Q: What chemical problem does this site pose? The target is [ribosomal protein bS18]-alanine N-acetyltransferase from Betaproteobacteria, possibly a single domain of it.

Target: MSAQLKVEPVSLRFQKLAEHQLPAVVAIESSVYAFPWTHGNFRDSLYSAYDCIGAWHGDELVGYSVTMPALEEMHLLNLAVAKHWQGRGIGATILQHLIAEAGPTKCEVIYLEVRPTNIAGLRLYARFGFRQLGLRRDYYPAVTGREDALFLGLNIKASVPHAPR

Starting binder: MIIDIDEEAKKQKDILFEKNPRIKELLDKFVKEKGDLFRGLDRPFGEQYKASHFKKYLEENGISLKDVKEYGFLKGYLFQEAIRNELKK

Co-folded model of the target and the binder:
């Protein structure tokens, strides 16, 4: 790798996921998480009030998100970038898209859970101004026992606080 | 400081059920009628999924959560513990 190589922005198209695209979603999910959601979990998400969005570069699925609206709250339930596309700002672009979609709605806050050991995720969320508001004990499966989740929030409408400072 | 989110959601849910006993009745009915559909669904995915189905069940039974004053902070988490506990029975 030459130091002259320039990282070009990746052009992404965002589109609601369809059931026939779930094999591609599951392939990414399984490659990037030790405890992935199942095909059934994604299928159930498509038929729920969840918003399941694919991020596409040409015809290739490079990432996706699953969110759940709850009035003025948006819950980010899953966010993933294909392993061979990581490190190119795609996670940030997906998150920027979610925030932009929330702007014209009644959404005032985004909440999420994240493993304390997910360093890349924590760095991404800190960059966007997510703050730790709490924890959820024994939330995640782990090799032995369970792992706590850090509970993070981002106020989208800065004049209307939703979380304790 | 750092809040235990499940404990805070439980406090808010207790207030909601106290002020809205019909919602508590519907949660018990929901688990009795639908609980088998959610067997084996565990945290993290299963808790949001079960709660989303309960919210839909409330709407089908004439309850609009947007009009429930006590449906406040931590909306996505309010019913998770209650559903989990009823499913254990």
């Amino acid at each position: 790798m030459s130091a002259q190589l320039k990282v070009e922005p990746v052009s992404l198209r965002f589109q609601k996921l369809a059931e026939h695209q779930l094999p591609a979603v599951v392939a990414i999910e399984s490659s990037v998480y030790a405890f992935p959601w199942t095909h059934g979990n994604f299928r159930d998400s498509l038929y729920s009030a969840y918003d399941c969005i694919g991020a596409w570069h040409g015809d290739e699925l490079v990432g996706y998100s699953v969110t759940m609206p709850a009035l003025e709250e948006m819950h980010l339930l899953n966010l993933a970038v294909a392993k061979h596309w990581q490190g190119r700002g795609i996670g940030a672009t997906i998150l920027q898209h979610l925030i932009a979609e929330a702007g014209p709605t009644k959404c005032e806050v985004i909440y999420l859970e994240v493993r304390p050991t997910n360093i890349a995720g924590l760095r991404l969320y800190a960059r966007f101004g997510f703050r730790q508001l709490g924890l959820r004990r024994d939330y995640y499966p782990a090799v032995t026992g369970r792992e706590d989740a850090l509970f993070l929030g981002l106020n989208i409408k800065a004049s209307v606080p939703h979380a304790p400072r | 400081m750092i809040i235990d989110i499940d404990e805070e959601a439980k406090k808010q849910k207790d207030i909601l059920f106290e002020k809205n006993p019909r919602i508590k009745e519907l949660l018990d009915k929901f688990v009795k009628e639908k609980g088998d559909l959610f067997r084996g669904l565990d945290r993290p995915f299963g808790e949001q999924y079960k709660a989303s189905h309960f919210k839909k069940y409330l709407e089908e039974n004439g309850i609009s959560l947007k009009d429930v004053k006590e449906y406040g902070f931590l909306k996505g988490y309010l019913f998770q513990e209650a559903i989990r506990n009823e499913l254990k029975k």

A: The site mixes exposed aromatic and aliphatic side chains with arginines and glutamates, so a binder must cover greasy patches without burying unpartnered charges. All structures and binding effects here are computed, with nothing measured.

Q: The first step is P44L. What happens?

A: Predicted affinity decreases sharply. The binder's Pro44 rests against target Tyr139 and Tyr140, whereas leucine only grazes Tyr139, and neighboring polar contacts break. Leucine probably fits this spot poorly.

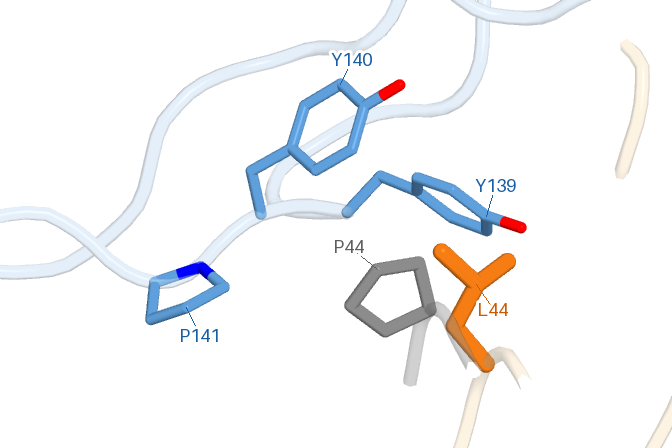
P44L beside target Tyr139 and Tyr140, with the old side chain gray, the new orange and target residues blue. Dashes in these pictures mark polar contacts in a single prediction; the discussion ignores those that don't recur across predictions.

Q: What about E47D, Q48H and Y49L together?

A: Predicted affinity is essentially unchanged. Asp47 lacks glutamate's salt bridge to target Arg136, His48 adds a hydrogen bond to target Tyr139, and Leu49 keeps tyrosine's contacts with target Asp44 and Tyr50. Gains and losses may cancel.

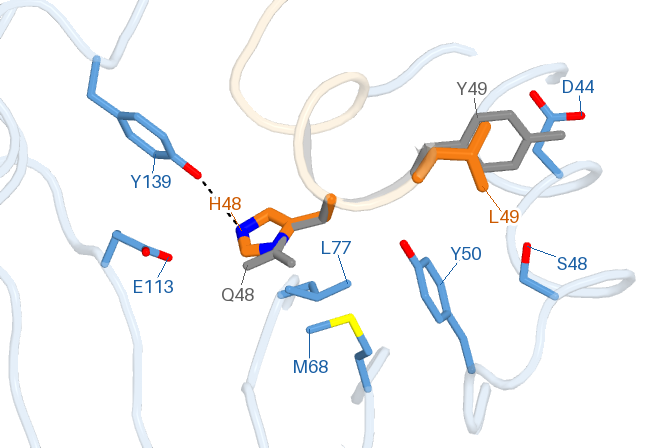
Q48H and Y49L near target Asp44, Tyr50 and Tyr139.

Q: And Y49L alone?

A: It comes out far behind in the prediction. This time the packing against target Asp44 and the backbone hydrogen bond to target Tyr50 disappear. Leucine's fit apparently depends on its neighbors.

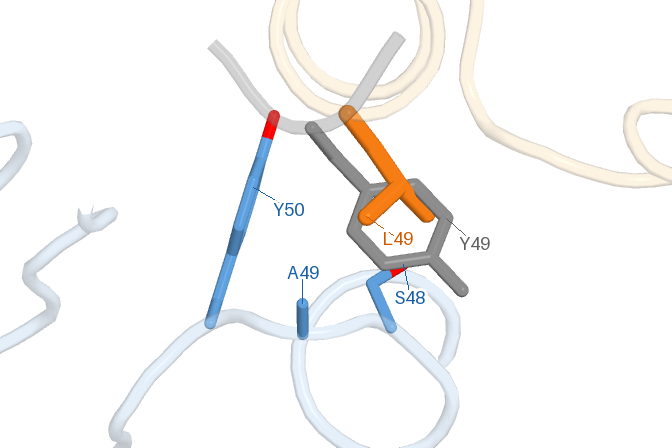
Y49L near target Ser48, Ala49 and Tyr50, with the old binder overlaid on the new pose.

Q: E47D alone?

A: Predicted affinity increases, making this the running best. Aspartate keeps the salt bridge to target Arg136, while binder Leu65 and Lys69 gain contacts with target Leu71 and Glu72. The shorter acid may let the binder settle differently.

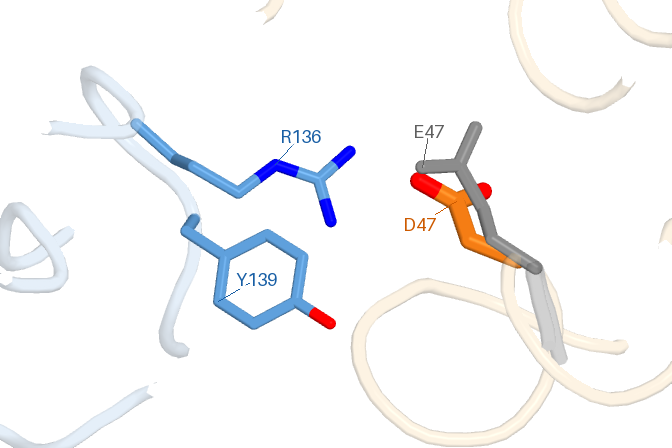
E47D beside target Arg136 and Tyr139.

Q: From there, K32E, D47E and Y77L?

A: The prediction puts them far behind. Binder position 32 makes no lasting contact, and Glu47 hardly reaches target Arg136. Binder Tyr77 hydrogen-bonds to target Glu113 and lies against His75, Arg136 and Phe151; leucine retains only Phe151. Either loss could matter.

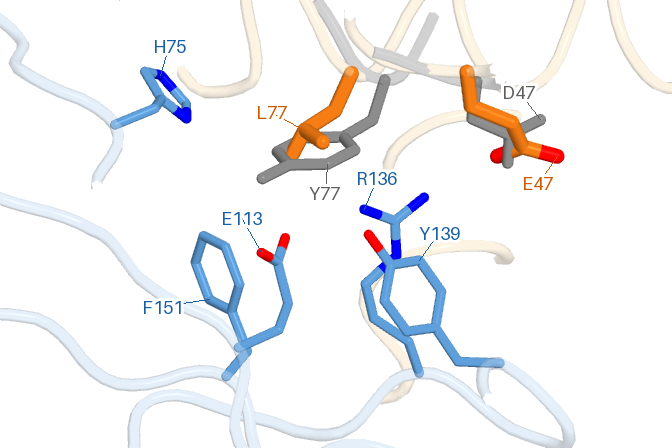
Y77L and D47E near target Glu113, Arg136 and Phe151.

Q: How do I3V, D4P and G72A fare?

A: They come out far behind, with no reliable pose predicted. Binder Ile3 had paired its backbone with target Leu133 and Leu135, and Asp4 had bridged to target Arg137. Proline lacks both charge and a backbone NH, but no mutation is isolated.

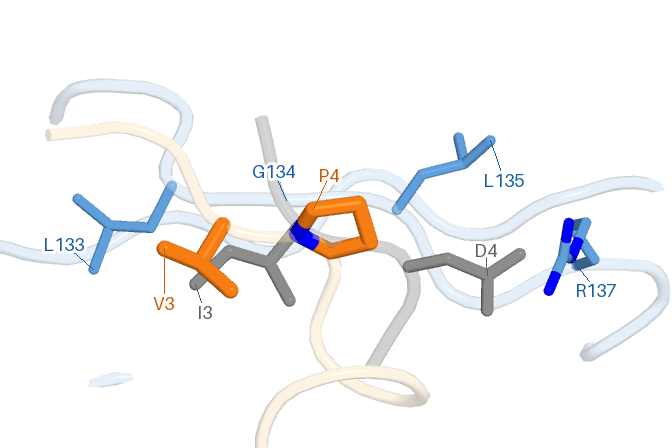
I3V and D4P beside target Leu133, Leu135 and Arg137.

Q: I3Y, L41S and F45L?

A: A large decrease in predicted affinity follows. Tyr3 keeps its backbone bond to target Leu135 but loses Leu133. Leu45 preserves packing on target Trp37 and Asn41 and adds Tyr50, while binder position 41 stays unengaged. The cause is ambiguous.

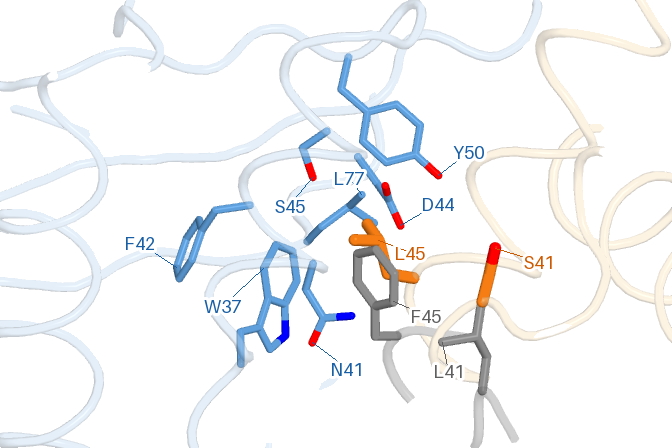
F45L and L41S near target Trp37, Asn41 and Tyr50.

Q: What does F79L do?

A: Predicted affinity decreases steeply. Neither side chain holds a target contact, so direct interactions don't explain it. Phenylalanine may support the binder's own fold.

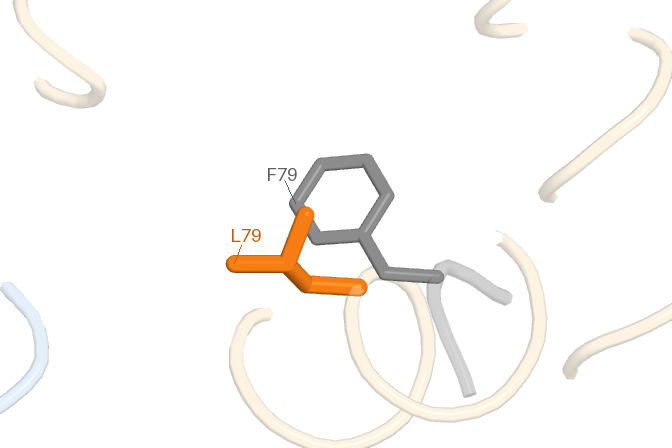
F79L, with no target residue close enough to draw.

Q: G76I?

A: The prediction is about level, and the running best stays. Isoleucine reaches target Met68 and Ala70, where glycine had no stable contact, but that hydrophobic packing brings no evident gain.

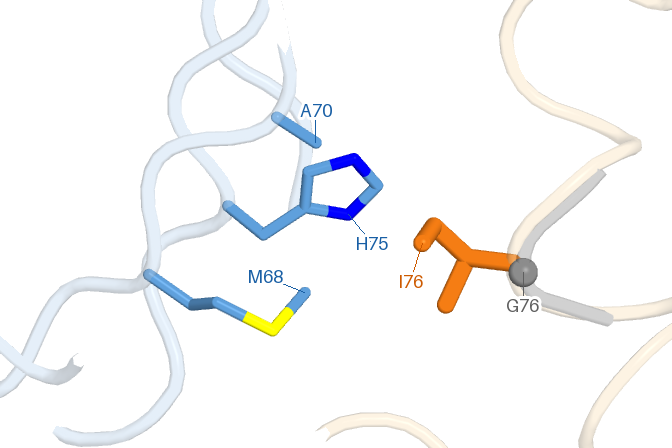
G76I beside target Met68, Ala70 and His75.

Q: K75W?

A: This step lands far behind in the prediction. Binder Lys75 lays its chain against target Leu71 and pairs its charge with Glu73. Tryptophan does neither, merely brushing target Ala70 and Glu73.

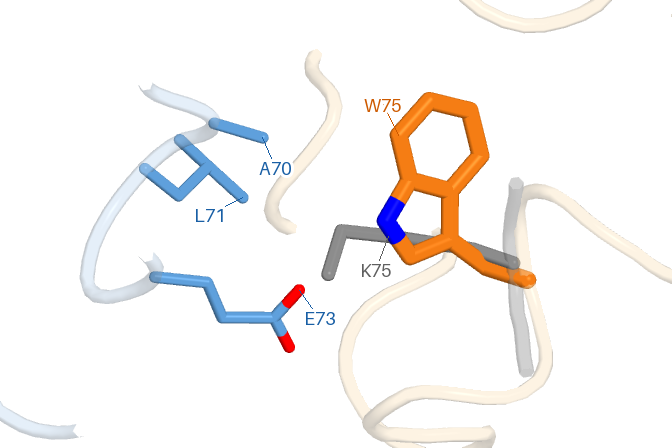
K75W near target Ala70, Leu71 and Glu73.

Q: Take D4E, L65F and K66L.

A: Predicted affinity decreases greatly. Glu4 still bridges to target Arg137, but binder positions 65 and 66 both slip away from target Leu71, as does Lys75. Uncovering that leucine is a plausible cause.

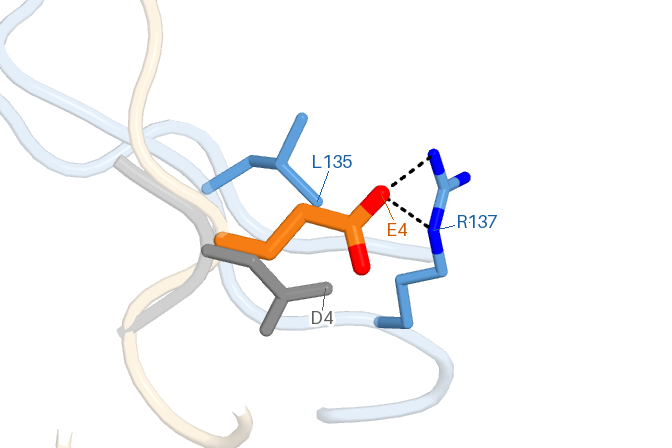
D4E beside target Leu135 and Arg137.

Q: And K75Y?

A: Tyrosine comes out far behind in the prediction. It packs against target Ala70 and Leu71 but forfeits the Glu73 salt bridge. Both aromatic replacements lose that pairing, suggesting the charge matters.

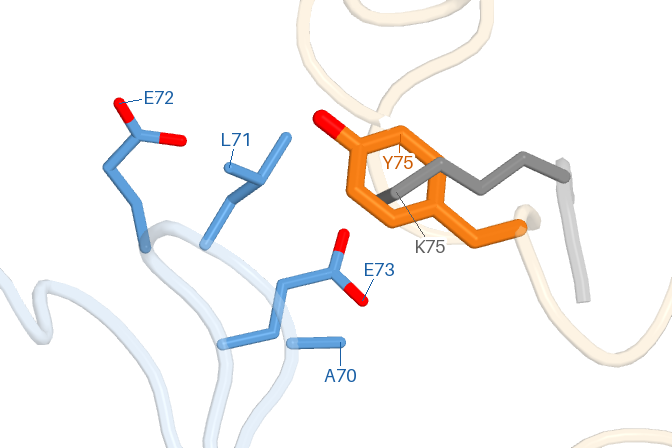
K75Y near target Ala70, Leu71 and Glu73.

Q: K66I?

A: Predicted affinity decreases heavily, even though a like-charge approach to target Lys106 disappears. Isoleucine scarcely meets target Leu71, and binder Lys75 loses its contacts too. A long, unbranched chain may suit position 66 better.

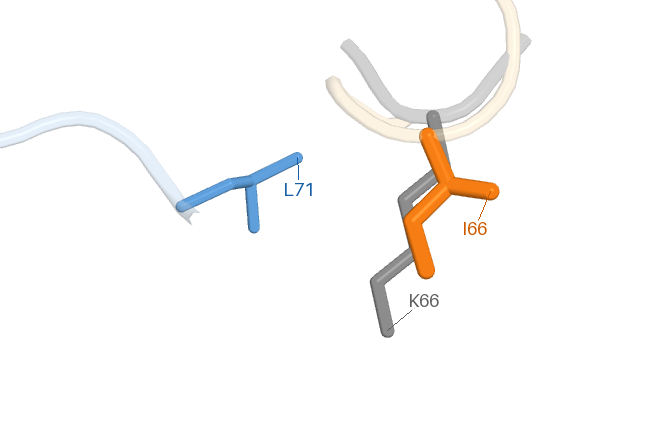
K66I beside target Leu71.

Q: What about L41T?

A: The prediction leaves it far behind. Neither residue steadily touches the target, yet binder Arg43 loses its backbone bond to target Arg146. Leucine may shape this binder loop, though the contacts don't establish that.

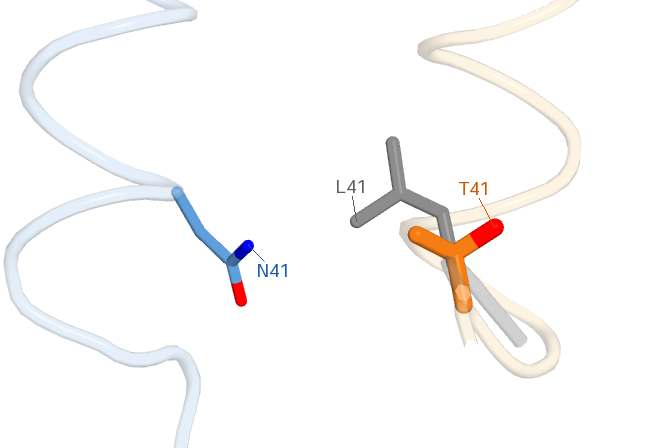
L41T near target Asn41.

Q: K19E, P44A and Y77F?

A: They come out far behind, and the predicted pose is too uncertain to read. Binder Lys19 had no regular contact, Pro44 met target Tyr139 and Tyr140, and Tyr77 bonded to target Glu113 through the hydroxyl that phenylalanine lacks. Their effects cannot be separated.

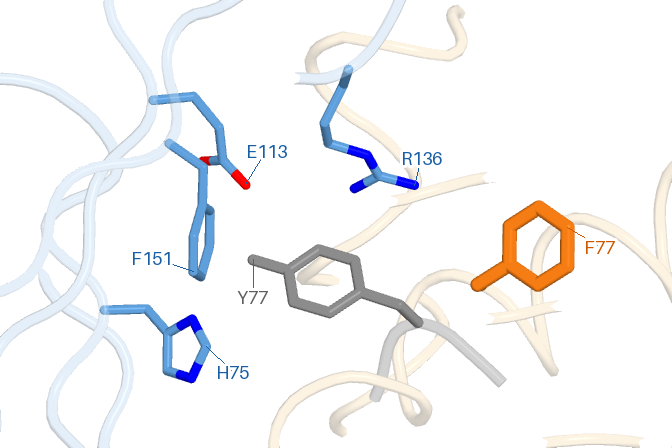
Y77F near target His75, Glu113, Arg136 and Phe151.

Q: Q48H, K55M and G76I?

A: The trio comes out ahead in the prediction and becomes the running best. His48 keeps glutamine's contacts with target Tyr50 and Leu77 and adds a hydrogen bond to Glu113. Previously unengaged positions now cover a largely hydrophobic patch: Met55 meets target Met68 and Ala70, and Ile76 meets target Met68 and His75. G76I was neutral alone, so the gain presumably needs at least one of the others.

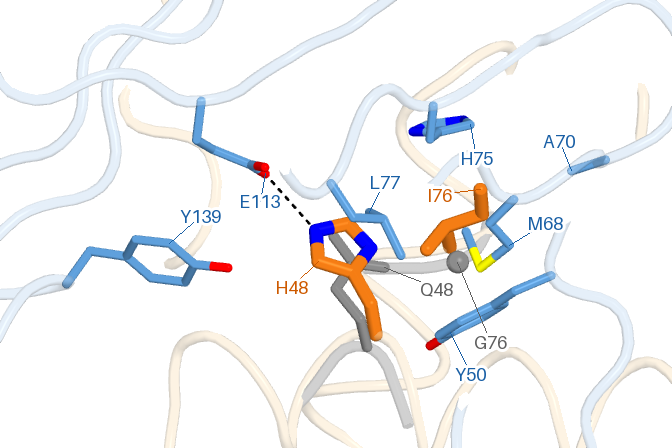
Q48H and G76I near target Met68, His75, Leu77 and Glu113.

Q: On that design, G72H?

A: Predicted affinity decreases. Glycine skimmed target Glu73; histidine finds no lasting partner, and binder Met55 leaves target Met68. A side chain here may disturb the loop.

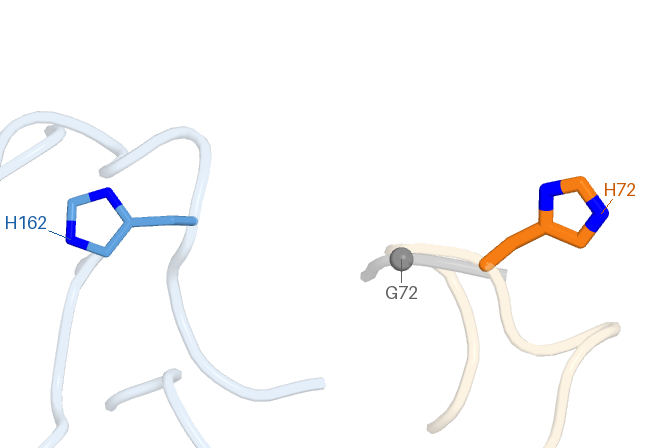
G72H near target His162.

Q: P44N, F45L and K66E?

A: Predicted affinity holds roughly steady, so they aren't carried forward. Asn44 still lies against target Tyr139 and Tyr140, though without proline's backbone bond to Tyr139. Leu45 retains target Trp37 and Asn41. Glu66 packs on target Leu71, which lysine now only skimmed, but approaches the like-charged Glu72.

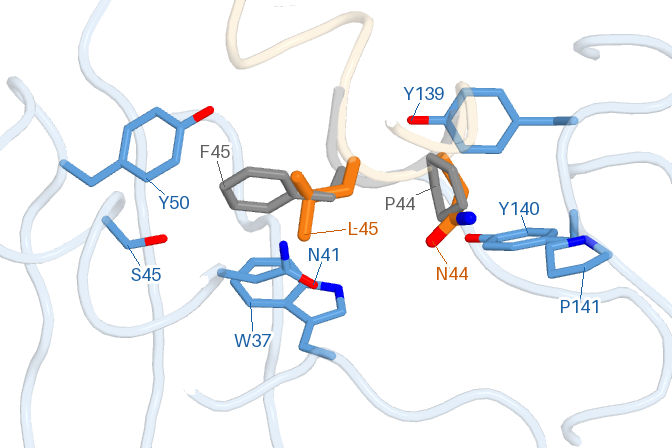
P44N and F45L near target Trp37, Asn41, Tyr139 and Tyr140.

Q: Which design is best overall?

A: The one carrying E47D, Q48H, K55M and G76I. It comes out far ahead of the start in the prediction, with a confidently modelled interface.

Final binder: MIIDIDEEAKKQKDILFEKNPRIKELLDKFVKEKGDLFRGLDRPFGDHYKASHFMKYLEENGISLKDVKEYGFLKIYLFQEAIRNELKK

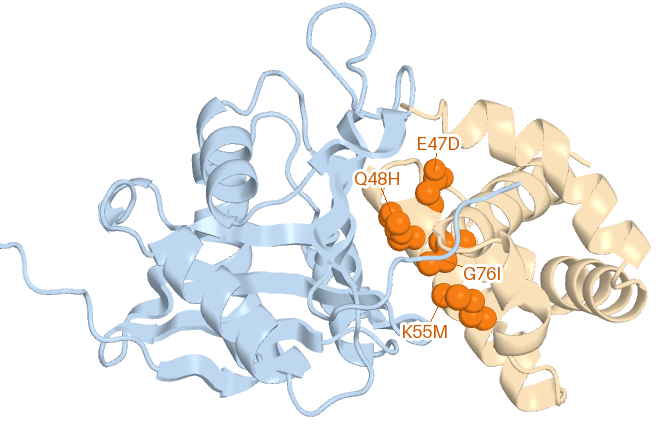
The final complex, with the target pale blue, the binder pale orange and changed side chains as orange spheres.

Q: What does this target want from a binder?

A: The predictions favor backbone pairing from binder Ile3 and Ile5 to the target strand around Leu135, with acids at binder positions 4, 6 and 47 facing target Arg137 and Arg136. Aspartate is preferred at 47.

They favor a compact residue at binder position 44 against target Tyr139 and Tyr140, a hydrophobe at 45 against target Trp37, and tyrosine at 49 beside target Asp44. Binder His48 and Tyr77 supply hydrogen bonds to target Glu113, while Met55 and Ile76 cover target Met68, although that combination's benefit cannot be assigned to one residue. Binder Leu65 and Lys75 cover target Leu71, with the lysine also pairing with Glu73.

In the binder, the predictions discourage aromatics at 75, leucine at 44, isoleucine at 66 and histidine at 72. They also favor keeping Leu41 and Phe79, which seem to matter without steadily touching the target.